A binding site made largely of leucine, methionine and aromatic side chains, with polar and charged groups scattered among them, poses a chemical problem: how do you cover the oily surface without stranding a charge away from water? Here the site belongs to a PadR family transcriptional regulator from Geminicoccus harenae, and the binder is an 82-residue helical miniprotein.

Target sequence: MSIRPGGLSWSVLMAVHKRRGNAYGVTIREEVSAQSRREPSFGAIYTTLQRLEDDGLLTSREGDPTPERGGRAKRLYELTAPGLRALQEASAGLQSQLEGFAVAGGRAG

Starting binder: SERARKVRKYRRIIAALRRSFIENGALEEAKEVEEKGLAKLKEFEDAETETDAALLEIELVPYLHSSLLKLRRVIRAVAASQ

The two are predicted to dock like this:
Amino acid sequence: MSIRPGGLSWSVLMAVHKRRGNAYGVTIREEVSAQSRREPSFGAIYTTLQRLEDDGLLTSREGDPTPERGGRAKRLYELTAPGLRALQEASAGLQSQLEGFAVAGGRAG
Amino acid sequence: SERARKVRKYRRIIAALRRSFIENGALEEAKEVEEKGLAKLKEFEDAETETDAALLEIELVPYLHSSLLKLRRVIRAVAASQ
């Protein structure tokens, strides 16, 4: 799977880690919206979560039921080691450009 | 350490962005990249775990890159006005 910086998959992966311990559809969407000024639908979030888990970039478990969800359990997501590596790979080209800029003495070209 | 080496690298990049913005008359952009860049860099430097550090670097890099793209647009605009 190709993860692009600033794309929805990228944003979801980052949000899951930032909200670790309580990363589920609602809190993940809140984090993505806060970070990107986008407001993706819950459907887009859930489709993305399922795809990322199917690809091994996320893992999930069923959490304890809570009163704020009407007693329903929430599905908690966590970033996997392959997920972290995918994020690192996605940023590699950007890092090379920044290093080239610094080597050139700050000339943006 | 590896993290310390990267902190020095990113500090140099932030300084270079700031200087180039100033040289091109983009003083607000220079202030912004310094303030936000150094704040994100401090989070990276102070991260508790190597996983947290890796993800903070992943946030820092696209931010600095977006600033570089903005700088390129500023430089082109200045060149076009001359």
């Amino acid at each position: 799977m190709s993860i692009r910086p600033g794309g929805l998959s990228w944003s979801v992966l980052m949000a899951v880690h930032k909200r670790r311990g309580n990363a589920y559809g609602v809190t993940i969407r809140e984090e993505v919206s806060a970070q990107s000024r986008r407001e993706p639908s819950f459907g887009a979030i859930y489709t993305t979560l399922q795809r990322l888990e199917d690809d091994g970039l996320l893992t999930s478990r069923e959490g304890d039921p809570t009163p704020e969800r009407g007693g329903r359990a929430k599905r908690l997501y966590e970033l996997t080691a392959p997920g972290l590596r995918a994020l690192q790979e996605a940023s590699a080209g950007l890092q090379s450009q920044l290093e080239g800029f610094a080597v050139a003495g700050g000339r943006a070209g | 350490s590896e993290r310390a080496r990267k902190v020095r690298k990113y500090r140099r990049i932030i300084a270079a962005l700031r200087r180039s913005f100033i040289e091109n008359g983009a003083l607000e952009e220079a202030k912004e990249v310094e303030e936000k860049g150094l704040a994100k860099l401090k989070e990276f430097e102070d991260a508790e775990t190597e996983t947290d550090a890796a993800l903070l670097e992943i946030e820092l890099v696209p931010y600095l890159h977006s600033s570089l793209l903005k700088l390129r647009r500023v430089i082109r605009a200045v060149a076009a006005s001359q």

Nothing here is measured: the structures are computed, and each effect on binding reflects how a structure prediction model judges the interface. Every variant adds one mutation to the binder that is the best design so far, and is compared with it.

## Position 65

Problem: H65, in the binder's third helix, rests against target L94 and hydrogen-bonds to target Q97. What does H65P do?

Solution: It is predicted to be severely damaging. The model can no longer place the binder with confidence. Proline cannot make histidine's hydrogen bond and lacks a backbone NH, so it probably disturbs the helix too.

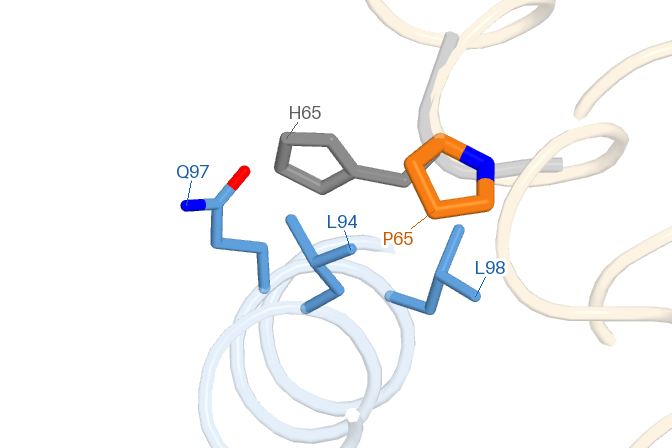
H65P beside target L94, Q97 and L98, with the old side chain gray, the new one orange and target residues blue. Here and below, any dashes link polar atoms that lie close in one sampled model; a bond that most other predictions lack is treated as absent in the text.

## Position 10

Problem: Y10, in the first helix, hydrogen-bonds to target Q95. How does Y10Q fare?

Solution: It is predicted to be tolerated. Glutamine keeps the hydrogen bond, suggesting the ring is dispensable. Elsewhere, the first helix gains contacts while the third loses some.

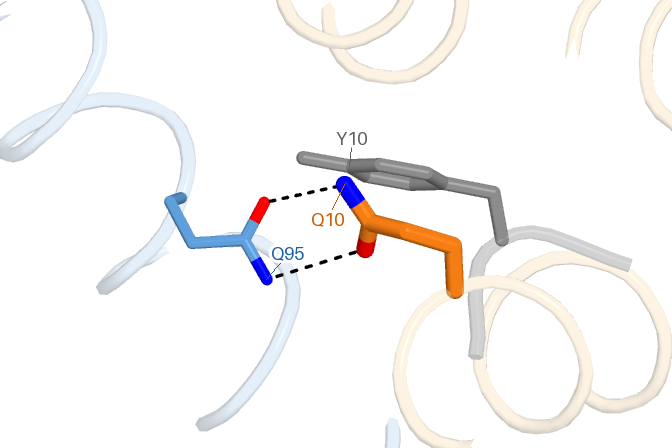
Y10Q with target Q95.

## Position 75

Problem: I75, late in the third helix, only grazes target A108. What follows from I75E?

Solution: The variant scores about level. Glutamate has no lasting target contact, so its charge can probably stay in water.

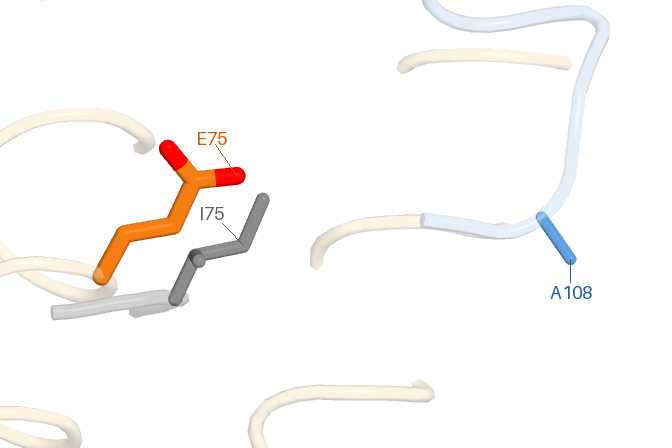
I75E with target A108.

## Position 17

Problem: L17, in the first helix, lies against target F101. What happens with the larger ring of L17W?

Solution: This is a far poorer predicted binder. Tryptophan reaches target L98, F101 and A102, but binder A16 loses F101 and binder L71 loses A108. The bulk may push neighboring surfaces apart.

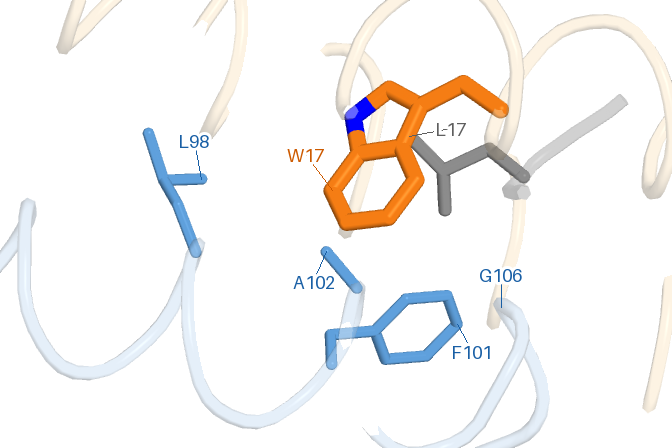
L17W among target L98, F101, A102 and G106.

## Position 16

Problem: Next door, binder A16 also touches target F101. How does A16E compare?

Solution: Predicted binding is essentially unchanged. Glutamate touches target F101 and G106, perhaps laying its carbon chain against them while its charge stays exposed.

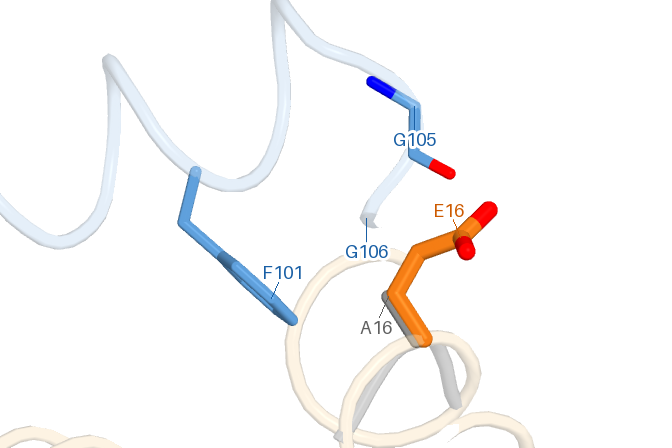
A16E near target F101, G105 and G106.

## Position 52

Problem: D52, in the third helix, hydrogen-bonds to target H17 and forms a salt bridge with target R20. What does lengthening it, with D52E, do?

Solution: The mutation is predicted to be tolerated, although glutamate holds neither interaction steadily. Such polar pairings may add little when water competes for both partners.

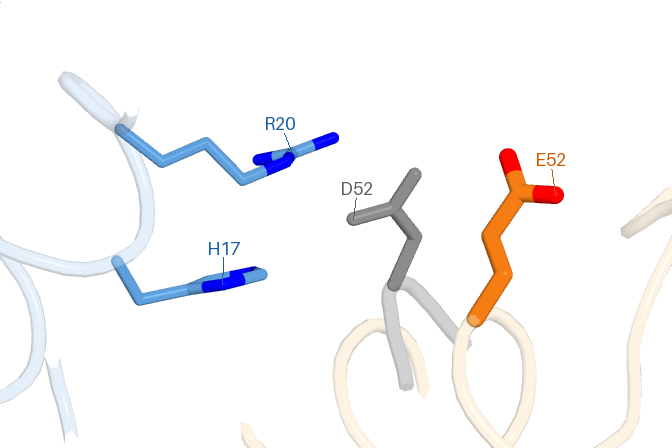
D52E with target H17 and R20.

## Position 71

Problem: L71, in the third helix, meets target F101 and A108. Where does L71V leave the design?

Solution: It scores about the same. The shorter valine keeps F101 and gives up A108, which suggests the latter contact matters little.

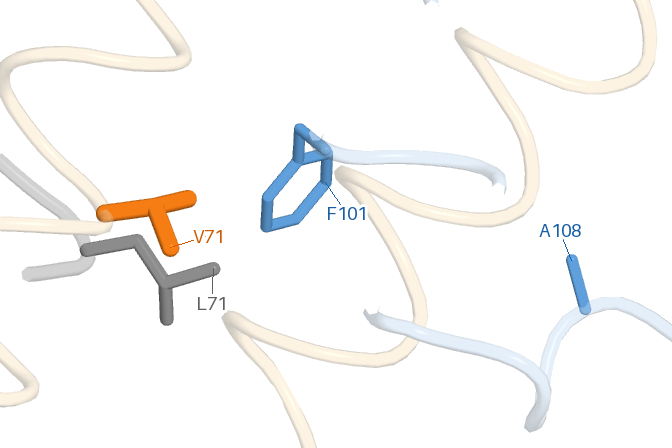
L71V with target F101 and A108.

## Position 58

Problem: I58, in the third helix, nestles among target W10, M14, L87 and Q88. What is the effect of I58K?

Solution: The variant scores far below the best design so far. Lysine retains only M14, and binder L55 and E59 lose contacts too. This mostly nonpolar pocket likely offers a charge nothing to replace the water it must shed.

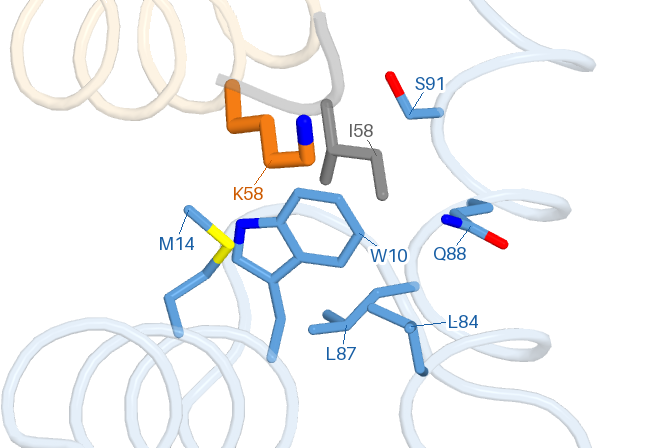
I58K among target W10, M14, L84, L87, Q88 and S91.

## Position 13

Problem: I13, in the first helix, sits against target L98, close to the acidic E99. How does I13R fare?

Solution: It is predicted to be strongly damaging. Arginine still touches L98 and forms a salt bridge with E99, but binder K9 loses its own bridge to that residue. The design seems to swap one ion pair for another while sacrificing a compact hydrophobic side chain.

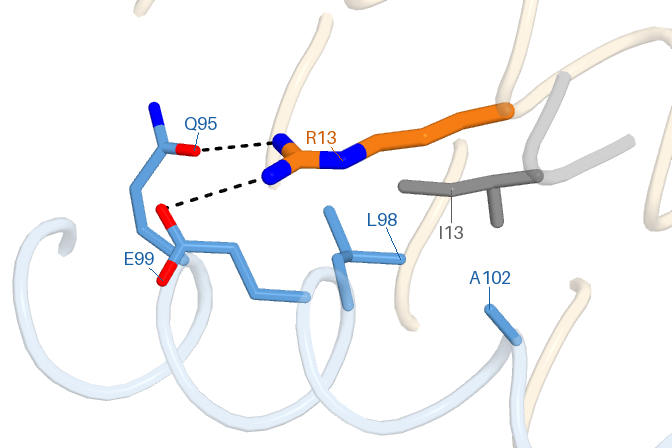
I13R near target Q95, L98, E99 and A102.

## Position 12

Problem: R12, in the first helix, has no consistent contact with the target. What does R12L change?

Solution: Very little in predicted binding. Leucine finds no steady partner either, so its hydrophobic surface apparently goes unused.

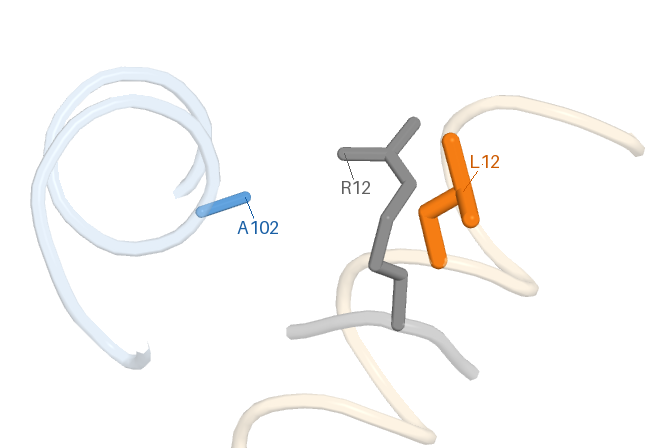
R12L with target A102.

## Position 55

Problem: L55, in the third helix, touches target H17, L79 and L84. What happens when L55I moves the branch point toward the backbone?

Solution: This is a better predicted binder and becomes the best design so far. Isoleucine contacts target M14, H17 and L84. Since the two side chains match in size and are both hydrophobic, shape is the likely explanation.

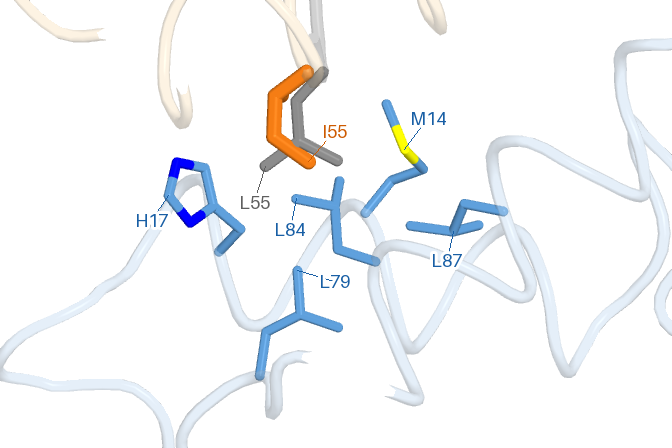
L55I among target M14, H17, L79, L84 and L87.

## Position 17 again

Problem: With I55 in place, binder L17 still leans on target F101. How does L17I compare?

Solution: It is predicted to be tolerated. Isoleucine keeps the F101 contact. Taken with the tryptophan result, this suggests that size matters more here than branching.

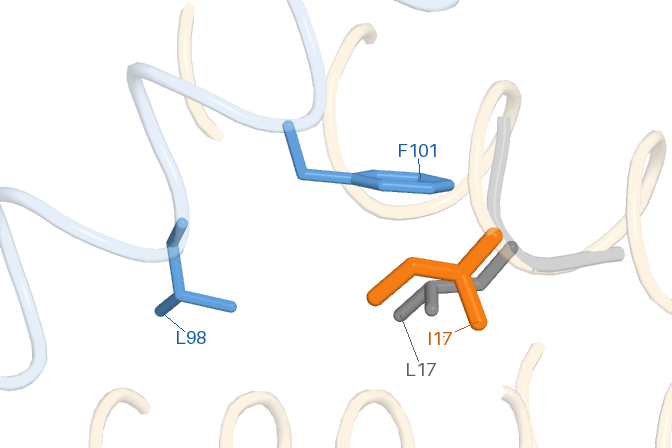
L17I with target L98 and F101.

## Position 59

Problem: E59, in the third helix, lies against target M14. What comes of shortening it with E59D?

Solution: The two designs score about evenly. Aspartate only brushes M14, so that contact probably contributes little.

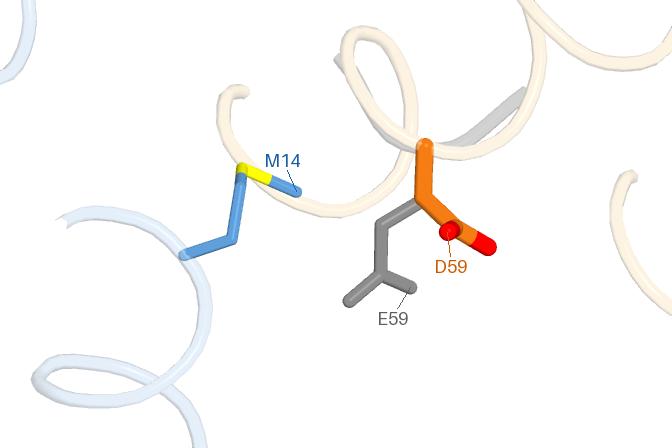
E59D with target M14.

## Position 55 again

Problem: Binder I55 touches target M14, H17 and L84. What does I55T, similarly branched but smaller and polar, do?

Solution: It scores below the isoleucine design, which stays. Threonine touches and hydrogen-bonds to H17 but loses M14 and L84. Branching alone seems insufficient, and the new bond apparently cannot repay the lost hydrophobic contact.

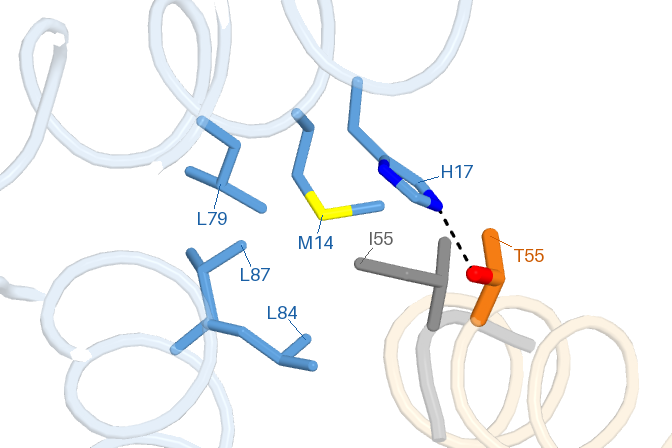
I55T among target M14, H17, L79, L84 and L87.

## Position 64

Problem: L64, in the third helix, meets target L98. How does the aromatic replacement L64F fare?

Solution: The result is a poorer predicted binder. Phenylalanine still touches L98, so the contacts do not explain the drop. The rigid ring may simply fit less well.

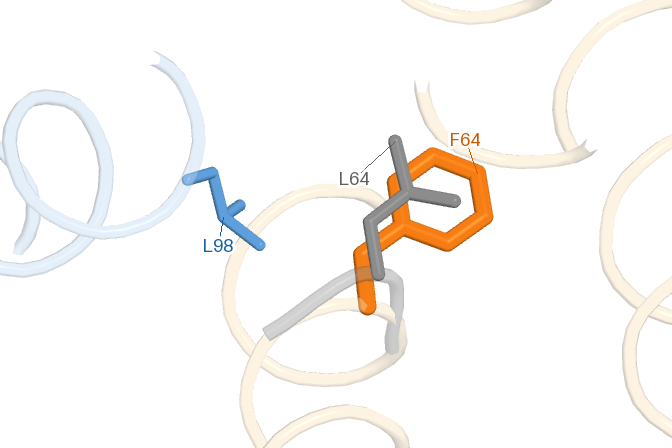
L64F with target L98.

## Position 62

Problem: P62, within the third helix, rests on target W10 and L94. What happens when P62G removes its ring?

Solution: The mutation is predicted to be advantageous, and it is carried forward. Glycine only skims L94, but binder I58 gains a contact with target S91. Restoring a backbone NH and removing the ring may let the helix settle more closely, even though glycine is itself a poor helix former.

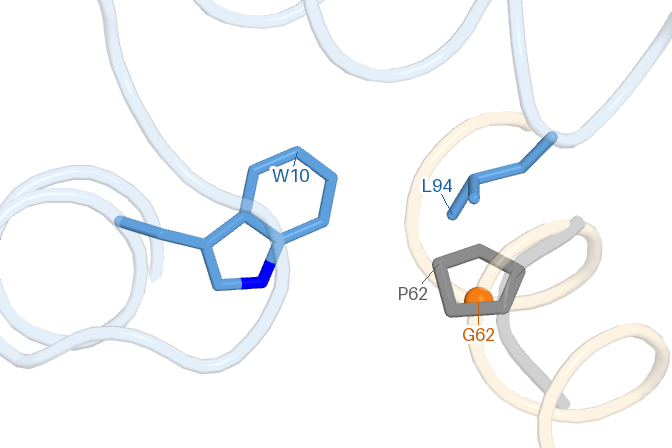
P62G with target W10 and L94.

## The resulting design

The best design overall carries L55I and P62G. It scores far above the starting binder, and its interface is predicted with confidence.

Final binder: SERARKVRKYRRIIAALRRSFIENGALEEAKEVEEKGLAKLKEFEDAETETDAAILEIELVGYLHSSLLKLRRVIRAVAASQ

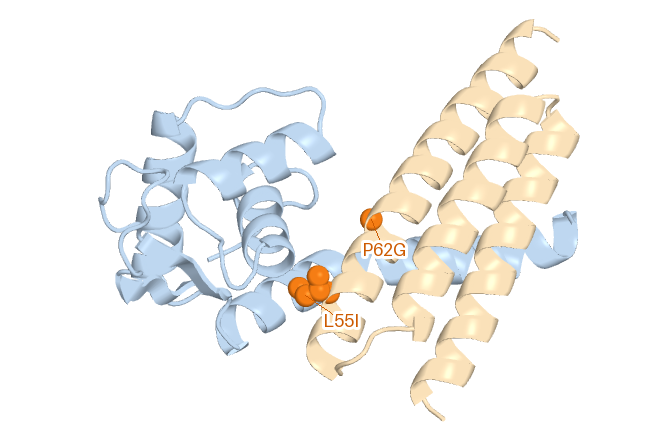
The whole final complex, with the target pale blue, the binder pale orange and side chains that differ from the start as orange spheres.

## What this target wants

The predictions favor hydrophobic side chains of modest size along the binder's first and third helices. Isoleucine suits position 58, in the pocket around target W10, M14 and L87, and position 55, beside target M14, H17, L79 and L84. Against target L98, they favor keeping binder I13 and L64, while target F101 accepts leucine or isoleucine at binder position 17. Binder V61 and L68 also line the interface but are untested.

Glycine is favored over proline at binder position 62. Histidine at 65 is worth keeping for its contacts with target L94 and Q97, though proline is the only alternative tried. Binder positions 10, 12, 16, 52, 59, 71 and 75 each tolerate the mutation tested, without a clear predicted gain.

The predictions argue against a positive charge at binder position 13 or 58, a small polar residue at 55, a bulky ring at 17 or 64, and proline at 65. A new salt bridge or hydrogen bond appears to be a poor trade for a well-fitted hydrophobic side chain.